# Editing a nanobody against a putative SPP1-family phage head-tail adaptor

The nanobody covered a surface formed mostly by β-strands, with a few loop residues, where charged and nonpolar side chains lay close together. The target was a putative phage head-tail adaptor of the SPP1 family, from bacteria. All structures and binding effects here were model predictions, and experiments might disagree with them.

Target sequence: MPKKQTNNLRWKALLVVLTSDVDENDRPTIIRTFKRDIYFQDIGTTAQEKYLSLQAKTDVVRRIKVRWDKTITEKDNGIRIDGVDFNITRIYTDTEKREMELSLAYVN

Starting nanobody: DVQLQESGGGLVQAGGSLRLSCAASGSISRFQNMGWWRQAPGKEREFVARITRRGSTLLADSVKGRFTISIDSAENTLALQMNRLKPEDTAVYYCFAERRDPYWGQGTQVTVSS

The two are predicted to dock like this:
Amino acid sequence: MPKKQTNNLRWKALLVVLTSDVDENDRPTIIRTFKRDIYFQDIGTTAQEKYLSLQAKTDVVRRIKVRWDKTITEKDNGIRIDGVDFNITRIYTDTEKREMELSLAYVN
Amino acid sequence: DVQLQESGGGLVQAGGSLRLSCAASGSISRFQNMGWWRQAPGKEREFVARITRRGSTLLADSVKGRFTISIDSAENTLALQMNRLKPEDTAVYYCFAERRDPYWGQGTQVTVSS
């Protein structure tokens, strides 16, 4: 299937699916499995977003803009950029522009 | 670099079985996940199954109870046993392996006739 191309979404990441599992010691763990390529624009973190992340005891380090995809959720998905996994802590959707903004925090 | 080669595809009647294999260059123990995706004509590639290096599996709902994914570490191969095949299972089946990025095989055709 051909990829969608936009001039503003130049960088490539991987969208992954999160599933619960256990490690070799029967401790809870999360398995991240490739779902598809996703293209993004890196956008800065707002002061309000940083403040809210500190209230929730998460540290948002990146905010990215991607094409709108209603199947992407904080619970079920993560983002992998240059081999580094991130949790999605917040989603803001602009349905008029068919875009979403994902706030990302490092996986602890 | 990483080379993946599928085999075992073909034509089978509905209700039948096929076993797909995927051979990998180099040790498969280096991959976090290995698995199978499939693509029917005119449709997007869809997830079928994956297995972790410790043997934990995840299967798509459409194939649960019919397909089984396994790894043979001694043979350095990944397998997909497909039972009770339906015409809807007709697709090109791709082996994948991922460490950081996914690597894909060339695909093998599975055709299920009614």

Residues were numbered sequentially along each chain, not by an antibody scheme. Every edit was made in the binder and compared with the baseline, the best design up to that round.

## Round 1: S56→M

The binder's S56, in CDR2, hydrogen-bonded to target D21. With methionine there, the modelled interaction became weaker, and serine was retained. M56 lay against D21 without the hydrogen bond, probably a poor exchange, since a carboxylate favors a donor over a nonpolar neighbor.

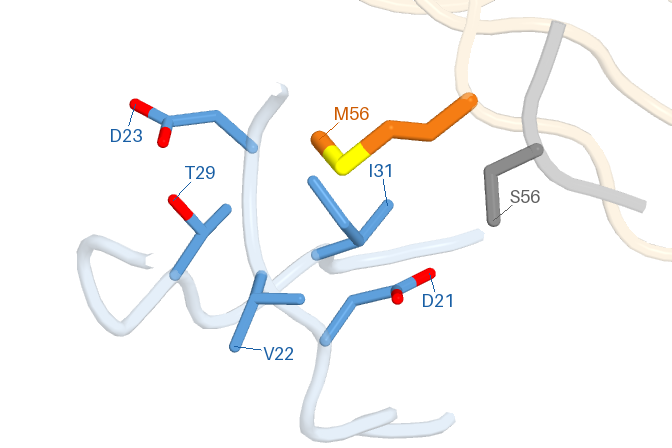
S56→M near target D21, D23 and I31, with the old side chain gray, the new one orange and target residues blue. Dashes in these pictures mark polar contacts in a single prediction; the text goes by what most predictions agree on, which may be fewer bonds.

## Round 2: N33→F and R50→L

In CDR1, N33 hydrogen-bonded to the backbone of target R32. In CDR2, R50 hydrogen-bonded to target T19 and T33 and rested against the latter. The pair ranked far worse and was dropped. The model could not place this variant reliably. Removing two hydrogen-bonding side chains may have unanchored it, though their shares could not be separated.

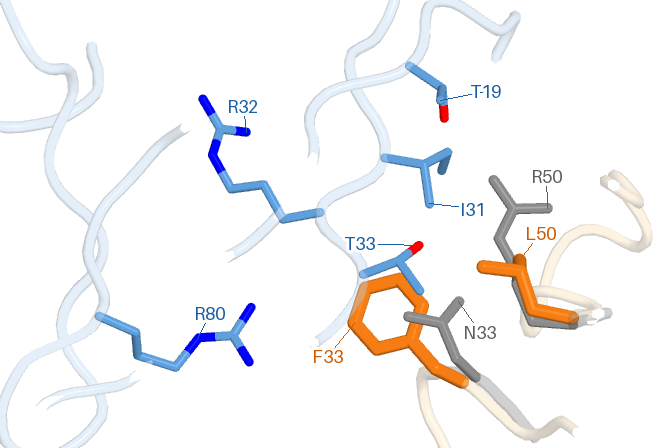
N33→F and R50→L, overlaid on the earlier design's pose, with target T19, R32 and T33.

## Round 3: L58→K

L58 of CDR2 only grazed target T19. The lysine variant was much less likely to bind, by the model, and was discarded. No dependable binding geometry emerged, a loss that so slight a contact did not explain.

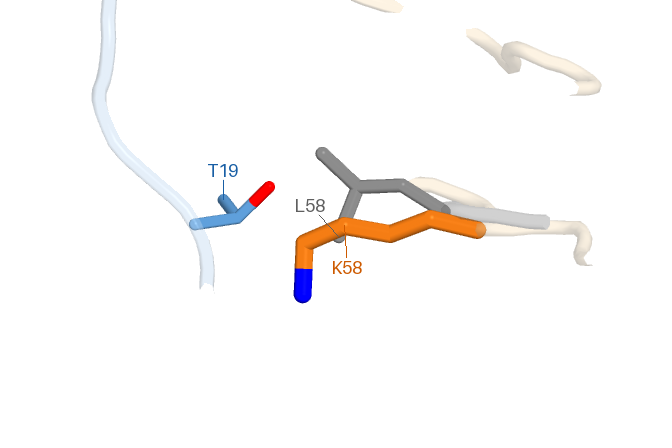
L58→K beside target T19.

## Round 4: T52→N and S56→N

Within CDR2, T52 sat against target I31, while S56 bonded to target D21. The two asparagines were expected to hurt badly, so the baseline stood. The binder's position became uncertain. Asparagine can donate hydrogen bonds, but it may have lacked threonine's nonpolar surface at one site or serine's compact fit at the other.

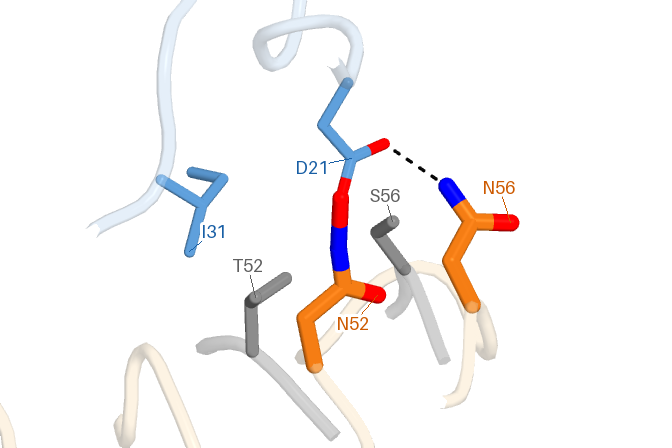
T52→N and S56→N with target D21 and I31.

## Round 5: E98→L

E98, in CDR3, formed a salt bridge with target R80 and a hydrogen bond to the backbone of target F34. Leucine ranked better and entered the baseline.

L98 only brushed target L14, R32, F34 and R80, but other binder residues gained contacts. Q32 and the backbone of R99 hydrogen-bonded to R80, and F96 met F34. Leucine may have suited this partly nonpolar spot better than a charge that had to shed water, while freeing R80 for other partners.

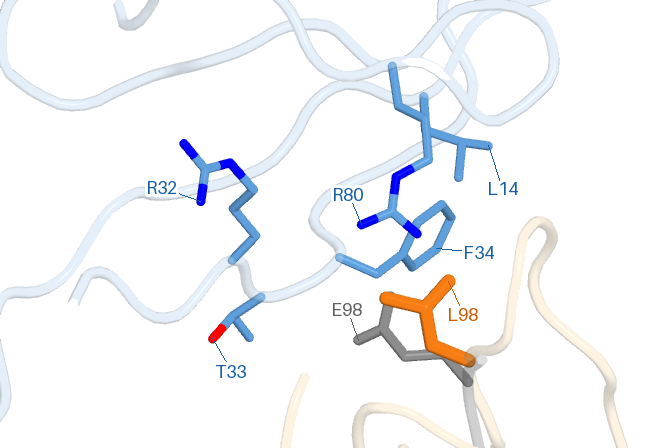
E98→L among target L14, R32, F34 and R80.

## Round 6: L58→K

In the updated baseline, L58 lightly touched target T33. Lysine was expected to reduce affinity and was not kept. K58 made only a glancing contact with target T19. The penalty was smaller than in round 3, but the contacts again offered no clear cause.

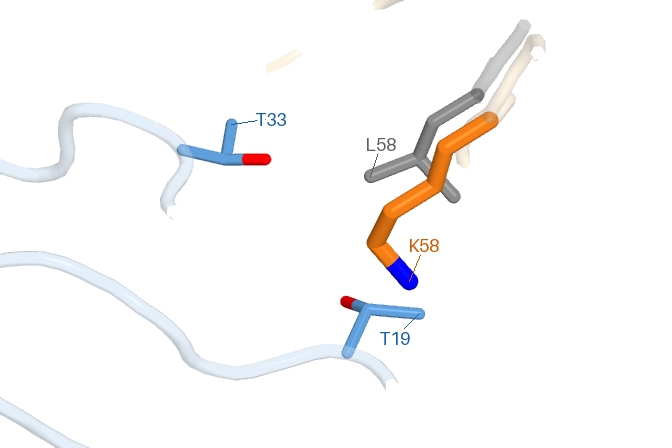
L58→K near target T19 and T33.

## Round 7: S56→R and L58→Y

These edits replaced the serine bonded to target D21 and the leucine skimming target T33. Predicted binding fell sharply, leaving the baseline unchanged. The model found no convincing arrangement for the complex. Arginine could in principle pair with D21, but the two larger side chains may have crowded the CDR2 face.

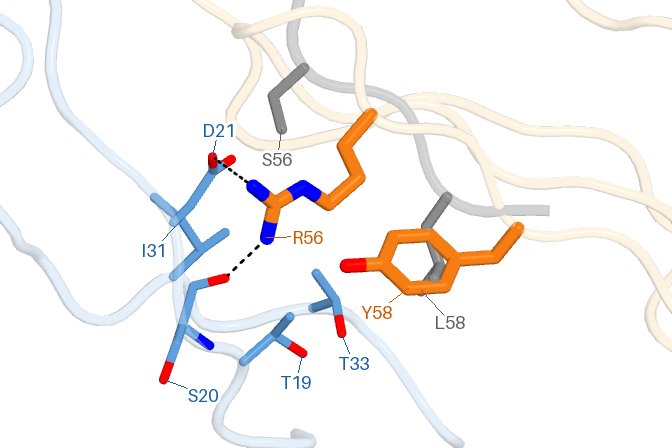
S56→R and L58→Y with target T19, D21 and T33.

## Round 8: Q32→E

Q32 of CDR1 had hydrogen-bonded to target R80 since round 5. Glutamate strengthened the modelled interaction and was carried forward. E32 formed a salt bridge with R80, probably adding charge attraction with almost no change in shape. R80 thus regained an acidic partner, this time from a different loop.

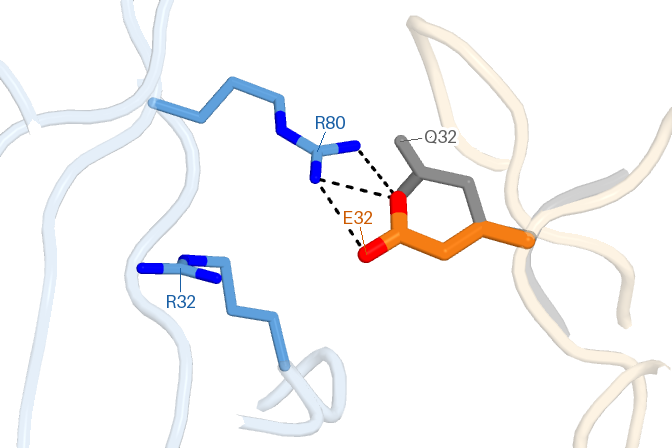
Q32→E with target R32 and R80.

## Round 9: R50→V and S56→I

R50 hydrogen-bonded to target T19 and T33 and leaned on I31, and S56 bonded to target D21. The variant ranked far worse and was set aside.

V50 contacted T33, and I56 contacted D21 and I31. The binder's L58 settled against T19, while its E32 approached the like-charged target D85. The added nonpolar contact apparently could not repay the lost hydrogen bonds, although neither edit could be blamed alone.

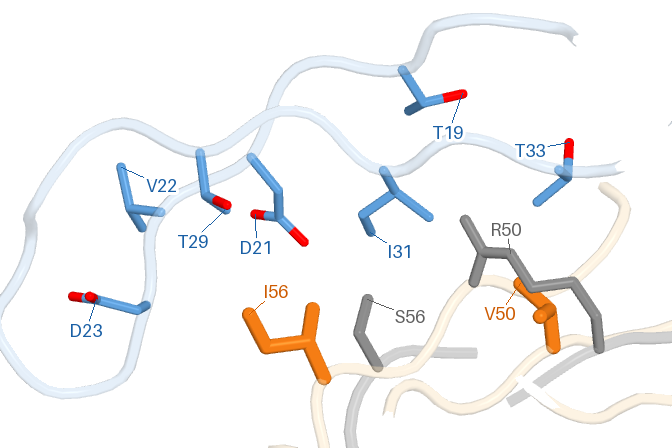
R50→V and S56→I with target T19, D21, I31 and T33.

## Round 10: R100→D

R100, in CDR3, lay against target D82 and G83 and formed a salt bridge with D82. Reversing its charge left the ranking essentially unchanged, and the edit was not adopted. D100 merely skimmed target L14, R80 and G83. The bridge therefore seemed to contribute little, perhaps because water competed for it.

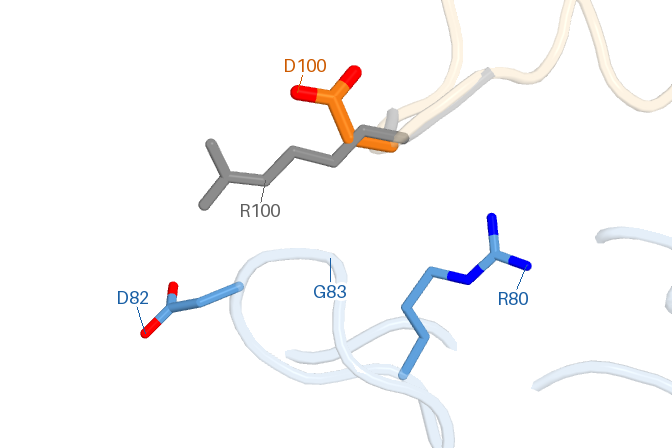
R100→D near target R80, D82 and G83.

## Round 11: R54→K

R54 of CDR2 hydrogen-bonded to the backbone of target V22 and rested on D23. By the model, the lysine variant was about as likely to bind, and arginine stayed. K54 reproduced both contacts, as was plausible for another long, positive side chain.

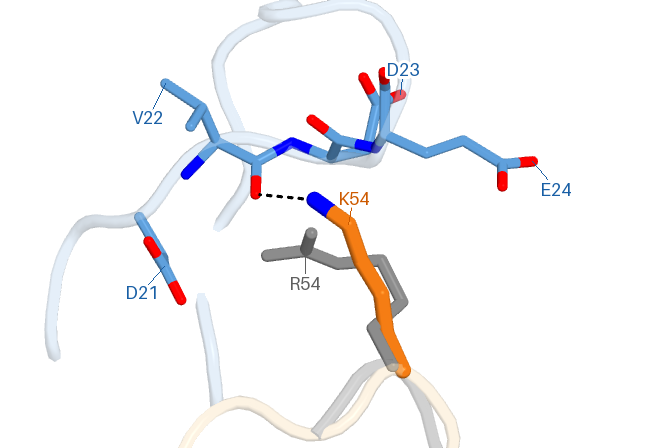
R54→K with target V22, D23 and E24.

## Round 12: R100→N and P102→I

R100 contacted target G83 and paired with D82, while P102, also in CDR3, lay on target L14 and F34. Together the edits were expected to enhance affinity, and both joined the baseline.

N100 lightly touched target L14, R80 and G83. I102 kept the contacts with L14 and F34, and the binder's F96 lost its contact with F34. Isoleucine may have fitted this nonpolar patch better, or removing proline may have relaxed the loop. Neither edit was tried alone, so the gain belonged to the pair.

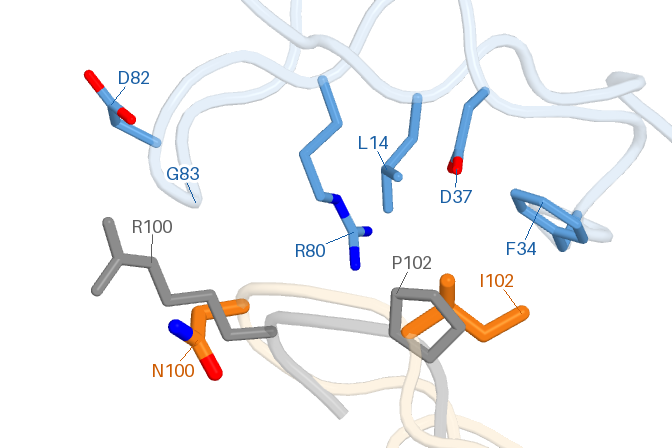
R100→N and P102→I with target L14, F34, R80 and D82.

## Round 13: L98→W

L98 made only light contact with target L14, R32 and R80. With tryptophan the modelled interaction became much weaker, so leucine remained.

W98 pressed against target L14, V16, F34 and R80. Elsewhere, the binder's R50 gained a hydrogen bond to target T19, and its R54 lost a salt bridge with target E24. The large ring probably exceeded the available space and shifted the binder, despite touching more of the target.

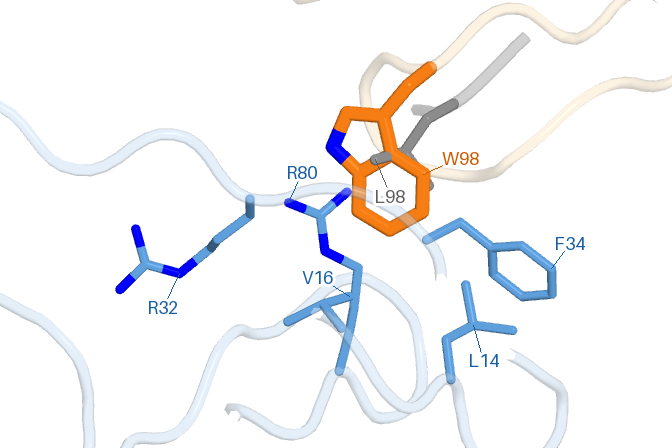
L98→W among target L14, V16, F34 and R80.

## Round 14: R54→N

In this baseline, R54 formed a salt bridge with target E24. Asparagine was expected neither to help nor to hurt appreciably, and it was not taken up. N54 had no persistent target contact. Together with round 11, this suggested that the position added little to predicted binding.

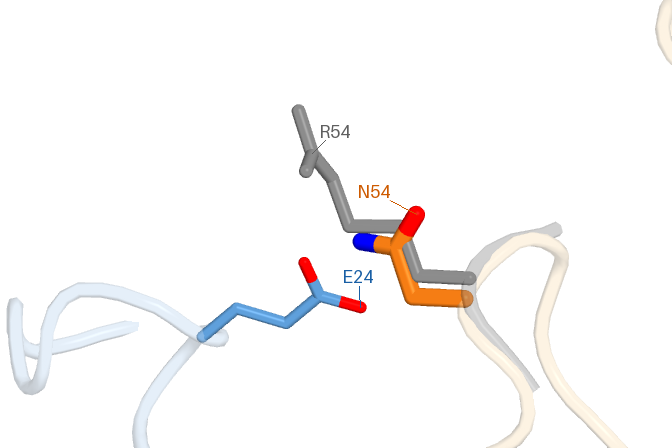
R54→N near target E24.

## Round 15: N33→E

N33 still hydrogen-bonded to the backbone of target R32. Glutamate made binding less likely, by the model, and was rejected.

E33 lay against target T33 and hydrogen-bonded to it and to the backbone of F34. The binder's R50 lost contact with target I31, and its R54 lost the bridge to E24. Unlike asparagine, a charged glutamate cannot donate a side-chain hydrogen bond, and its new bonds may not have covered the cost of burying its charge.

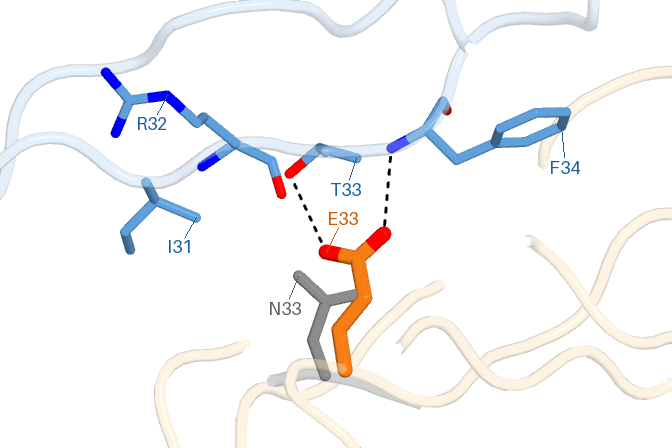
N33→E with target R32, T33 and F34.

## Round 16: R99→G

R99, in CDR3, hydrogen-bonded to target R80 through its own backbone. The glycine variant ranked about level, and the baseline was retained.

G99 preserved the bond, which probably explained why the side chain was dispensable. Among other binder residues, L98 closed on target R80, N100 closed on G83, E32 neared the like-charged D85, and R54 lost its bridge to E24.

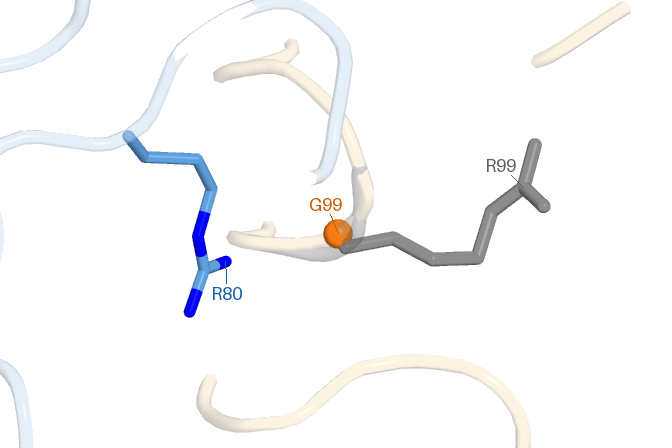
R99→G beside target R80.

## Round 17: N33→L and S56→A

N33 and S56 supplied hydrogen bonds to the target's R32 backbone and D21, respectively. The two edits were expected to reduce affinity greatly and were dropped. No trustworthy pose remained. Neither new side chain could hydrogen-bond, so the loss of both polar anchors was a likely cause, consistent with rounds 1 and 15.

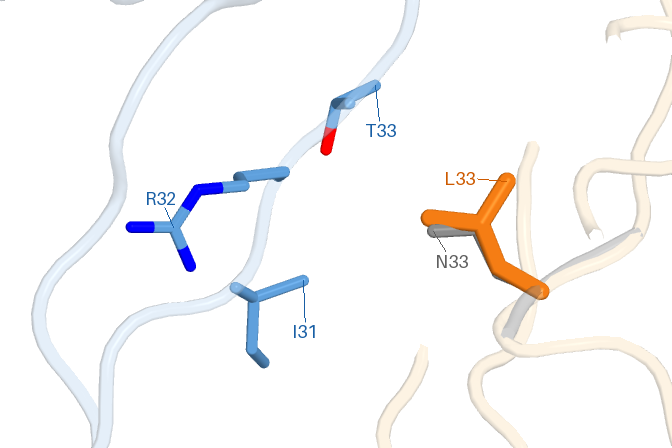
N33→L, overlaid on the earlier design's pose, with target I31, R32 and T33.

## The final design

The best design was that of round 12, carrying Q32→E, E98→L, R100→N and P102→I. It ranked far better than the start, and its interface was predicted with confidence.

Final nanobody: DVQLQESGGGLVQAGGSLRLSCAASGSISRFENMGWWRQAPGKEREFVARITRRGSTLLADSVKGRFTISIDSAENTLALQMNRLKPEDTAVYYCFALRNDIYWGQGTQVTVSS

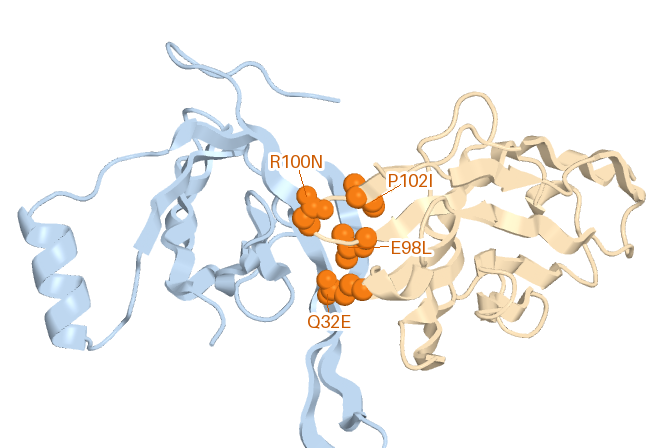
The final complex, with the target pale blue, the binder pale orange and side chains that differ from the start as orange spheres.

## What the predictions favored on this target

The predictions favored short, polar anchors at two binder positions: N33 for the backbone of target R32, and S56 for target D21. Each lost ground when replaced alone. The binder's R50 and T52 covered target I31, with R50 also bonding to T33. Both appeared worth keeping, though they were changed only in pairs.

Target R80 was best served by glutamate at binder position 32, alongside a backbone hydrogen bond from position 99. Position 98 favored leucine, a medium-sized nonpolar residue, over glutamate or tryptophan. Nonpolar side chains covered the nearby patch, with the binder's I102 on target L14 and F34, and framework W37 and W104 also on F34. Those tryptophans were never varied, nor was D101, which paired with target K12.

Binder positions 54, 99 and 100 tolerated the single edits tried, even when a salt bridge was lost. The changes to avoid, by the model, were stripping hydrogen-bonding groups from the polar anchors, placing glutamate at 33 or lysine at 58, and overfilling position 98.